# Substitutions in a minibinder against a coiled coil domain-containing protein

The target was a coiled coil domain-containing protein from Pseudomonadota.

Target sequence: MTDKNAYIEKAKAKIDEWNAEIDKMKAQVDEADADAKIEAQKQLDEAREQRDEAEAKLKELREASDDAWDDMKAGFDKAWDSISGAFDNAMSRFK

Starting minibinder sequence: SPPPEARILIDLFVIMARLQIRIVRFRISRNKGGGGDAEEALRRLERASEESEEELFRMLRRLQ

Here is the predicted structure of the unmutated complex.
Amino acid sequence: MTDKNAYIEKAKAKIDEWNAEIDKMKAQVDEADADAKIEAQKQLDEAREQRDEAEAKLKELREASDDAWDDMKAGFDKAWDSISGAFDNAMSRFK
Amino acid sequence: SPPPEARILIDLFVIMARLQIRIVRFRISRNKGGGGDAEEALRRLERASEESEEELFRMLRRLQ
Repeated sequence: MTDKNAYIEKAKAKIDEWNAEIDKMKAQVDEADADAKIEAQKQLDEAREQRDEAEAKLKELREASDDAWDDMKAGFDKAWDSISGAFDNAMSRFK
Repeated sequence: SPPPEARILIDLFVIMARLQIRIVRFRISRNKGGGGDAEEALRRLERASEESEEELFRMLRRLQ
């Protein structure tokens, strides 16, 4: 379904945005003092795992049937708008 | 039982929400003397995630 493909491309673009944020996390790990570096590296590794899980789930979505898409689309759009707004607001606190 | 695609969509949302929360938490942890505004914004993100997940599961049950 074309609408589902457009949504998948939106999700992929969001994951790419998070790849940029993960790259910034790596820079912050490299700058962390010795006391904080081990924990910061652990958090970076976990973020990378979650990013990989999202990509794998997106692949599953591409391969799934479109049976539920029309029924779930509006709810998903609302959920994405809400959490994206909250995320952007939170990230705006950091320059 | 709910259609497999609906479950995949919710799983994707949960994973992506958790990653967004982790990114914000990391930024707060790396900002020495972090402000209350950033922690409040994190709580708002966590609340938005919880509310959205609940609504999506509510919609999923209606499809049964």

All structures and changes in binding reported here were predicted, not measured.

## M16L, I23F and S49F

The M16L/I23F/S49F mutant was predicted to bind about as well as the starting design, which remained the reference. In binder helix 1, L16 traded target A11 and K14 for A54, and F23 traded target M91 for I22 and M25. Both stayed against target W18, so the hydrophobic packing was perhaps merely redistributed. In helix 2, position 49 only grazed target I83 with either side chain.

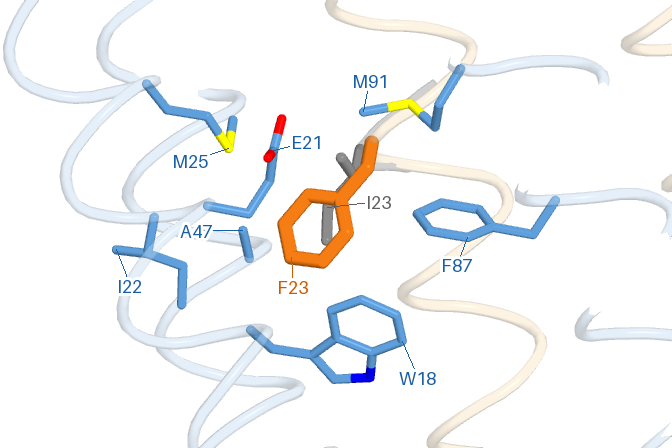
I23F near target W18, I22, M25 and F87, with the old side chain in gray, the new one in orange and target residues in blue. Only one of the repeated predictions is pictured each time, with dashes for its possible hydrogen bonds; the text counts only contacts that most of the models share.

## L12D, F26P and R30P

In short, much weaker binding was expected for L12D/F26P/R30P. D12 hydrogen-bonded to target Y7 but put a charge where leucine had lain against target A54 and K57. Binder F26 had covered target M25, Q28, V29, A40 and Q43, of which proline kept only Q43, and P30 made no stable contact. Lacking a backbone NH, the prolines may also have disrupted helix 1.

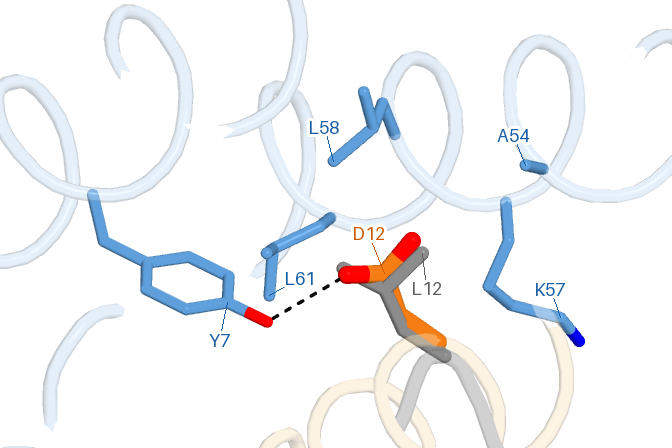
L12D with target Y7, A54, K57 and L58.

## R22M, I28V and S52I

Against the target, R22M/I28V/S52I made for a worse predicted binder. In helix 1, M22 lost arginine's salt bridge to target E46 and hydrogen bonds to Q43 and Q50, while V28 still met target F94. In helix 2, I52 added target I83. The polar contacts were the visible loss, but their cost could not be separated from the other changes.

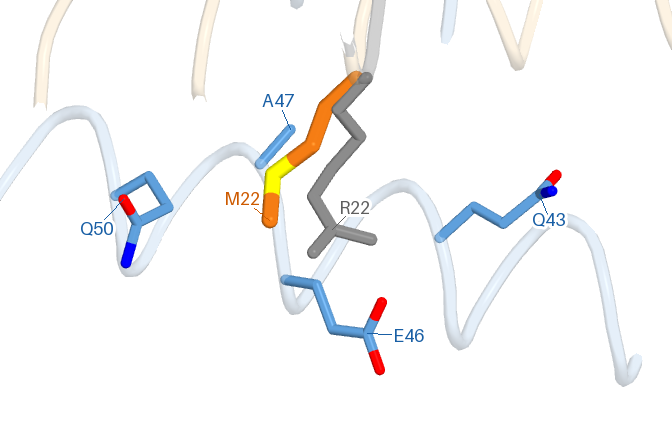
R22M with target Q43, E46 and Q50.

## Q20M, A41M and L63F

In our computational screen, Q20M/A41M/L63F was predicted to leave binding about unchanged. Midway along helix 1, M20 kept target W18 and F87 and added W80 and I83, nonpolar neighbors compatible with methionine. In helix 2, M41 reached target R93, and F63 exchanged target D71 for A68. The broader packing brought no evident benefit.

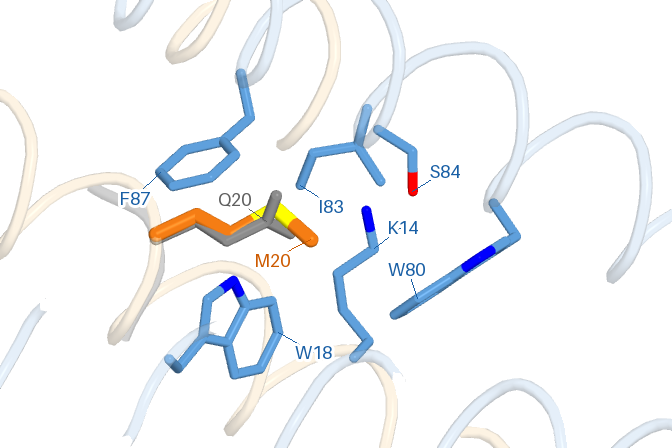
Q20M among target W18, W80, I83 and F87.

## I15T, F26Y and S52W

The I15T/F26Y/S52W mutant was predicted to bind less well than the reference. T15, Y26 and W52 formed hydrogen bonds to target E53, Q28 and S82, respectively. However, position 15 lost target K57, and position 26 lost target V29 and A40. The tyrosine hydroxyl may have been poorly suited to that nonpolar patch.

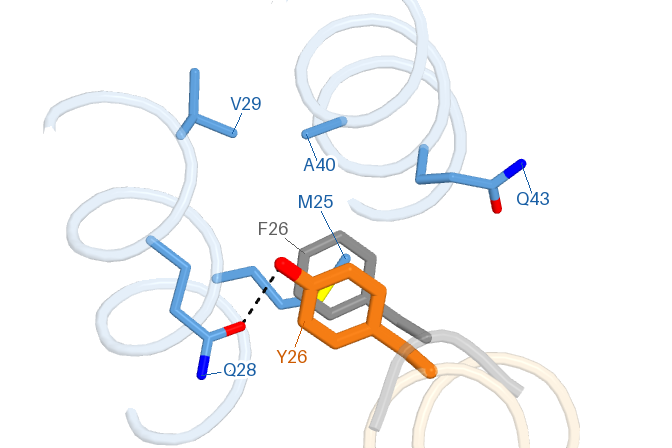
F26Y with target M25, Q28, V29, A40 and Q43.

## D11A, F13L and R22V

In brief, little change in binding was expected for D11A/F13L/R22V. These helix 1 substitutions removed the salt bridges to target K57 and E46 and moved position 13 from target F76, A79 and I83 to W80. The salt bridges may have contributed little, or new contacts, such as binder A17 with target I83, may have compensated.

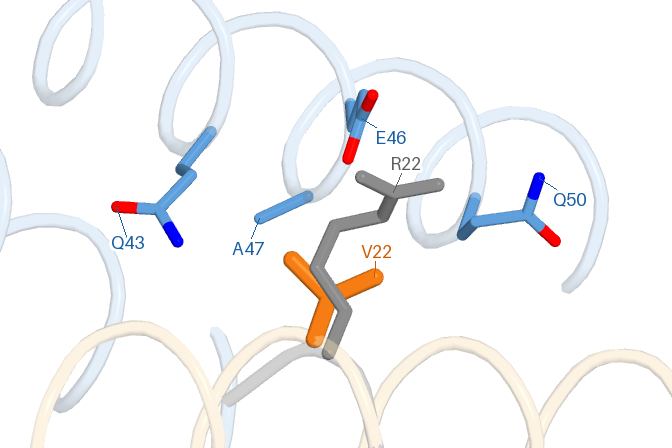
R22V with target Q43, E46, A47 and Q50.

## I8H, I28F and R30Y

I8H/I28F/R30Y yielded a poorer binder of the target in the prediction. Early in helix 1, I8 had lain against target K57, E60 and L61, whereas the more polar histidine retained only L61. At the far end, F28 kept target F94, and Y30 moved from target Q28 and A32 to A40. Reduced packing at position 8 was one plausible cause.

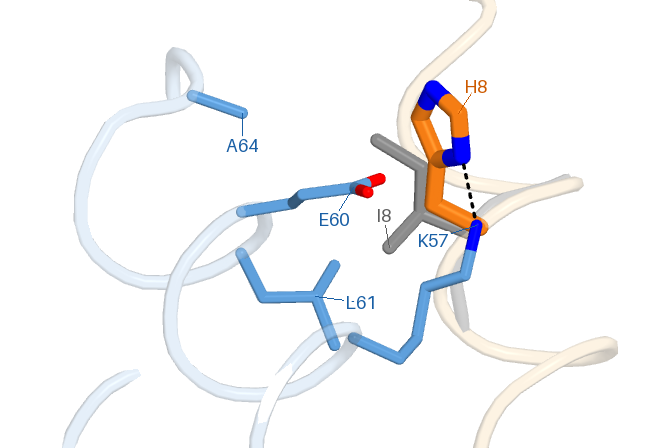
I8H with target K57, E60 and L61.

## L9R, F13I and R27K

In the screen, L9R/F13I/R27K was predicted to strengthen binding, and this mutant became the reference. Along helix 1, R9 kept target L61 and F76, presumably through its aliphatic stem, but lost W69. I13 retained only target F76, while binder A17 and A48 took up target I83. K27 preserved the salt bridge to target E21 and no longer sat near the like-charged target K24. Reduced repulsion may have helped, although no substitution was tested alone.

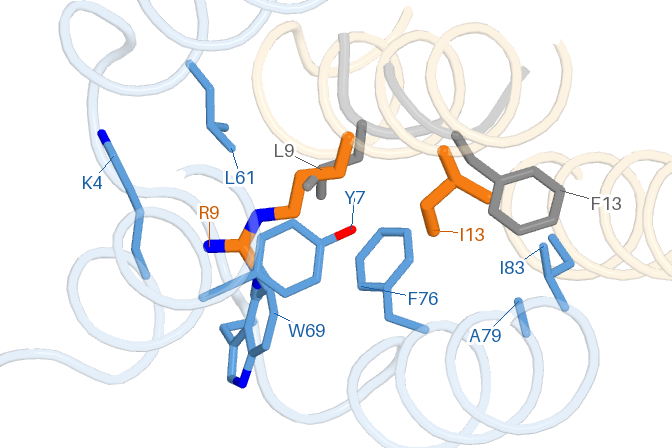
L9R and F13I with target L61, W69, F76, A79 and I83.

## I8N, D11E and F26N

The I8N/D11E/F26N mutant was predicted to bind far worse than the new reference. E11 preserved the salt bridge to target K57. N8 hydrogen-bonded to that lysine but lost isoleucine's packing, and N26 hydrogen-bonded to target Q28 but lost V29, A40 and Q43. Small amides apparently could not replace the hydrophobic surface at the two ends of helix 1.

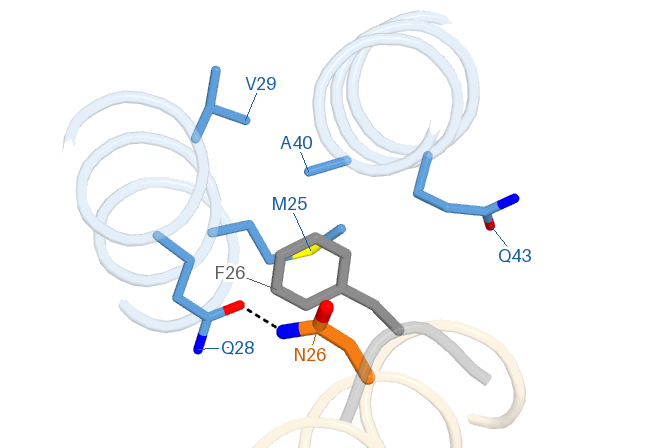
F26N with target M25, Q28, V29, A40 and Q43.

## P4E, I13V and K27L

For P4E/I13V/K27L, the prediction in short was weaker binding. E4, in the binder's N-terminal loop, met target A64, and V13 still touched target F76. L27 kept target M91 and F94 but could not pair with E21. Removing that positive charge while adding a negative one near the acidic target loop may have been unfavorable.

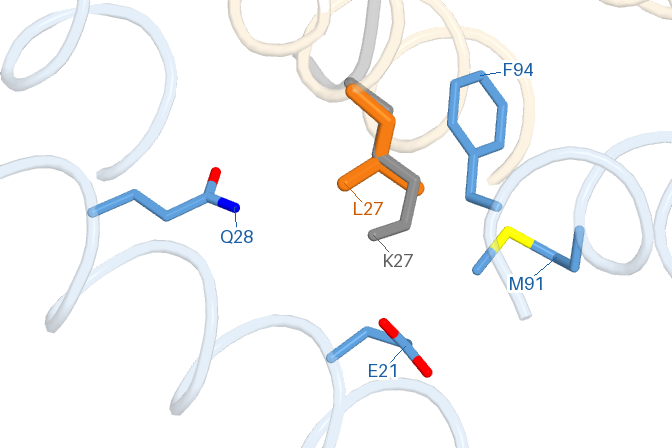
K27L with target E21, M91 and F94.

## P2R, E5P and I15T

Against the target, P2R/E5P/I15T made for a better predicted binder, and all three substitutions entered the reference. Binder E5 had hydrogen-bonded to the target loop but lay close to its acidic D66 and D67. P5 rested on target S65 instead, at the start of helix 1, where proline is usually tolerated. R2 made no lasting contact, and T15 exchanged target E53 and K57 for a hydrogen bond to Q50. Relief of charge repulsion was a plausible but unproven explanation.

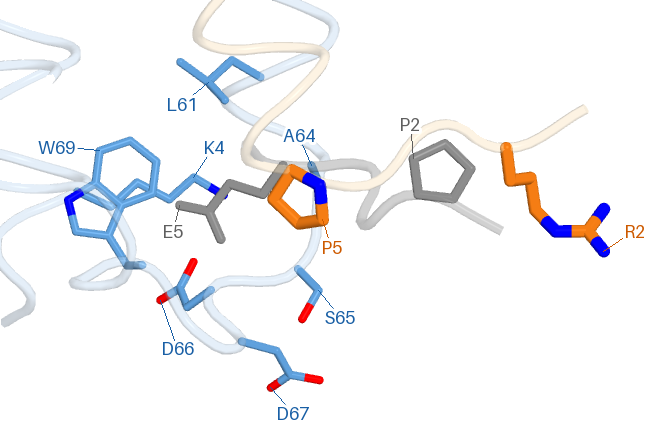
E5P and P2R with target K4, S65, D66 and D67.

## P5T, I10T and Q20M

Computationally, P5T/I10T/Q20M left binding about the same, and the reference was kept. T5 hydrogen-bonded to the backbone of target S65 and touched W69, T10 largely withdrew from target F76, and M20 again added target W80 and I83. Gains and losses along helix 1 may have cancelled; position 5 also remained uncharged.

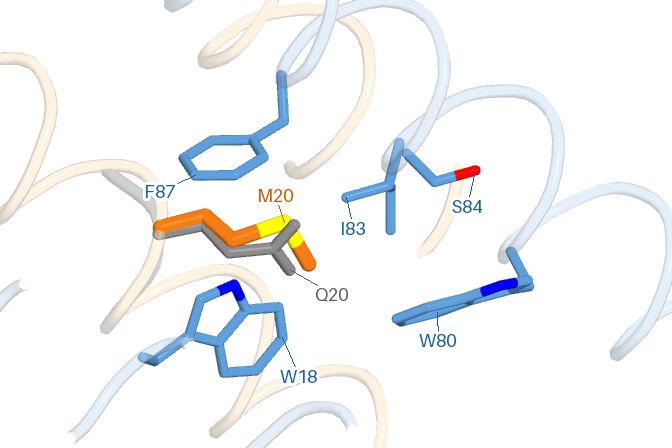
Q20M with target W18, W80, I83, S84 and F87.

## R9F, M16L and R30N

The R9F/M16L/R30N mutant was predicted to bind much more weakly. In the current reference, binder R9 lay against target Y7, L61, W69 and F76 and hydrogen-bonded to the W69 backbone. Phenylalanine kept the packing but had no side-chain donor. L16 traded target A11 for I15 and A54, and N30 lost only marginal contacts. The missing hydrogen bond, with others lost from binder T15 and S29, may have contributed.

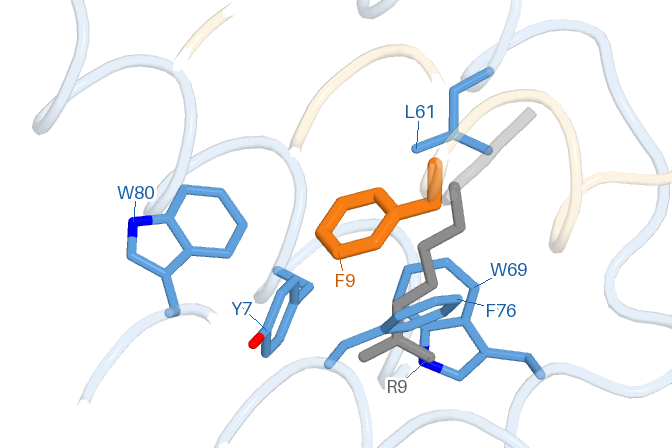
R9F with target Y7, L61, W69 and F76.

## A41V, S49K and L63I

In summary, weaker binding was expected for A41V/S49K/L63I. Along helix 2, V41 added target R93, I63 added target D71, and K49 scarcely reached target I83. These local changes did not explain the result, although binder P5, L12 and T15 lost contacts on the other helix.

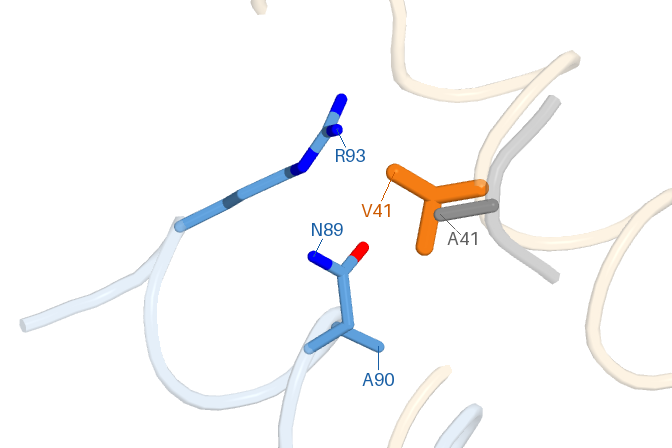
A41V with target N89, A90 and R93.

## Q20M, R22T and I23L

Q20M/R22T/I23L gave a binder of about unchanged predicted affinity for the target. In the middle of helix 1, M20 added target W80 and I83, while L23 lost M91 but kept its other target neighbors. T22 replaced the salt bridge to target E46 with a hydrogen bond to Q50, again suggesting that this ion pair was dispensable.

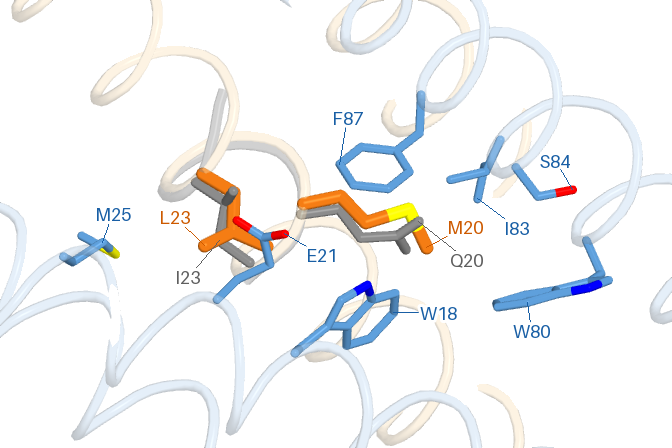
I23L and Q20M with target W18, E21, W80, I83 and F87.

## A6E, T15W and L19W

In our screen, A6E/T15W/L19W was predicted to weaken binding greatly. E6 touched target M72, and W15 gave up target Q50 and A54 for E53. W19 lost target R51 but reached E21 and I22 and hydrogen-bonded to the target A47 backbone. Despite these new contacts, two tryptophans one turn apart may have been too bulky for helix 1 to seat well.

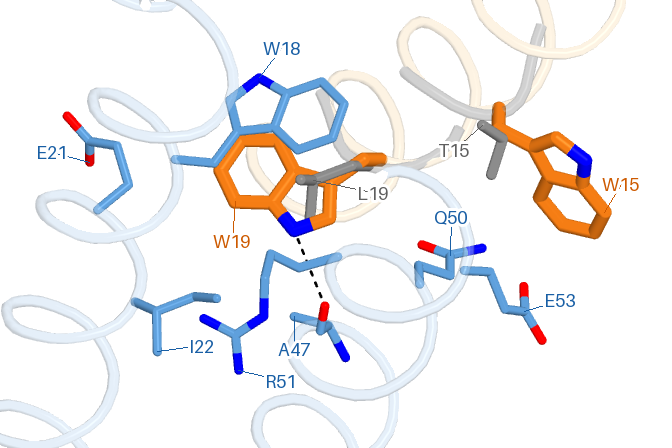
L19W and T15W with target W18, I22, A47, Q50 and E53.

## A38M, A48Y and L56M

The A38M/A48Y/L56M mutant was computed to bind far less well than the reference. In helix 2, L56 had spanned target M72, G75, F76 and A79, whereas methionine retained only F76. Y48 moved from target I83 to S82 and A86, and M38 added target R93. Losing the branched leucine and enlarging two alanines may have spoiled the fit of this helix.

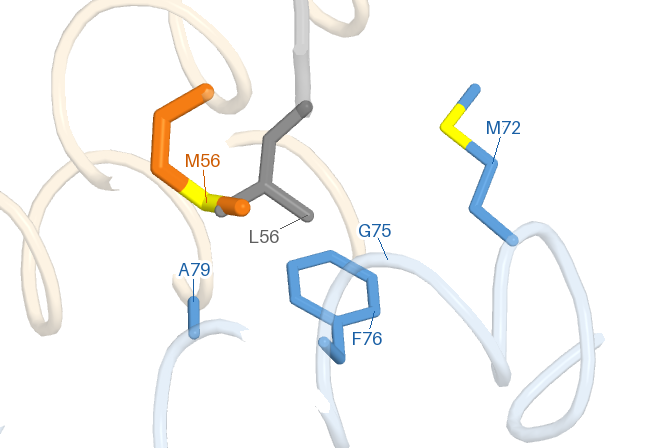
L56M with target M72, G75, F76 and A79.

## D11E, Q20M and R22T

Briefly, no appreciable change in binding was expected for D11E/Q20M/R22T. E11 kept the salt bridge to target K57, and M20 extended to target W80 and I83. T22 lost the salt bridge to target E46 and hydrogen-bonded to Q50 as binder T15 ceased to do so. These helix 1 exchanges appeared roughly balanced.

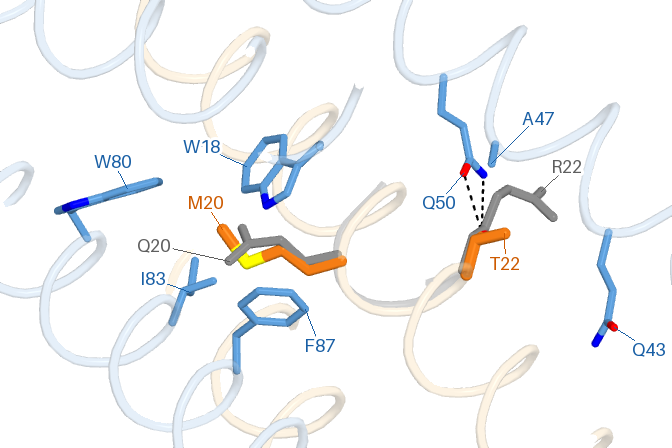
Q20M and R22T with target W18, Q50, W80, I83 and F87.

## I8T, D11E and Q20M

Against the target, I8T/D11E/Q20M made for a weaker predicted binder. T8 still touched target E60 and L61, E11 still paired with target K57, and M20 added target I83, while binder T15 lost its hydrogen bond. Because D11E and Q20M had been tolerated alongside R22T, the smaller, more polar side chain at position 8 was the likeliest cause.

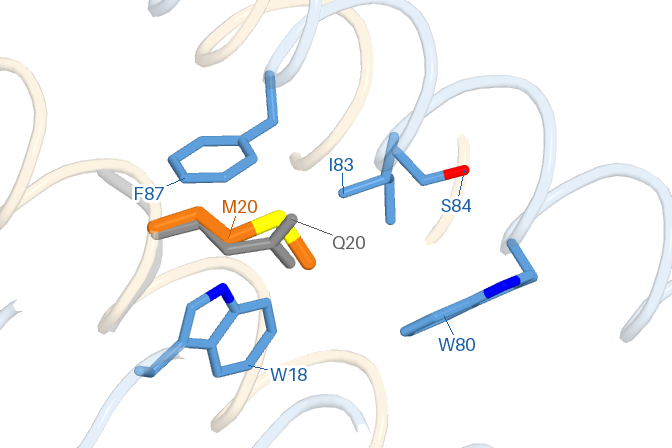
Q20M beside target W18, W80, I83 and F87.

## P2R, E5P, L9R, F13I, I15T and R27K combined

The best design overall carried L9R/F13I/R27K and P2R/E5P/I15T. It was predicted to bind far better than the starting design, and its interface was modelled with confidence.

Final sequence: SRPPPARIRIDLIVTMARLQIRIVRFKISRNKGGGGDAEEALRRLERASEESEEELFRMLRRLQ

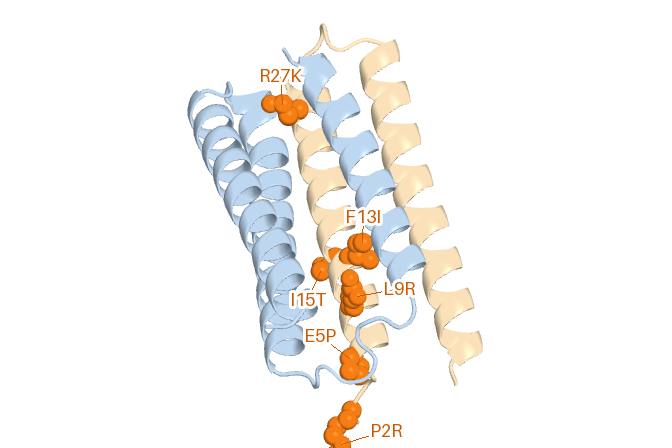
The final complex, with the target in pale blue, the binder in pale orange and side chains that differ from the start as orange spheres.

Because substitutions were made in groups, the preferences of individual positions remained inferences. The predictions favored a hydrophobic face on binder helix 1, with isoleucine at 8 against target L61, leucines at 12 and 19, and phenylalanine at 26 against target M25, V29 and A40. Binder positions 16, 20 and 23 surrounded target W18. Glutamine or methionine served at 20, and several hydrophobic residues at 23, whereas M16L appeared in both a neutral and a much poorer mutant. On helix 2, the predictions favored alanines at 38, 41 and 48 and leucine at 56 against target M72 and F76.

They also favored an uncharged residue at binder position 5 beside the acidic target loop, arginine at 9 for both packing and hydrogen bonding, and lysine at 27 near target E21. The salt bridges from binder positions 11 and 22 appeared replaceable. Changes associated with weaker predicted binding, and so best avoided, were polar residues at 8, 12 or 26, prolines late in helix 1, paired tryptophans at 15 and 19, and larger side chains in place of the helix 2 interface alanines.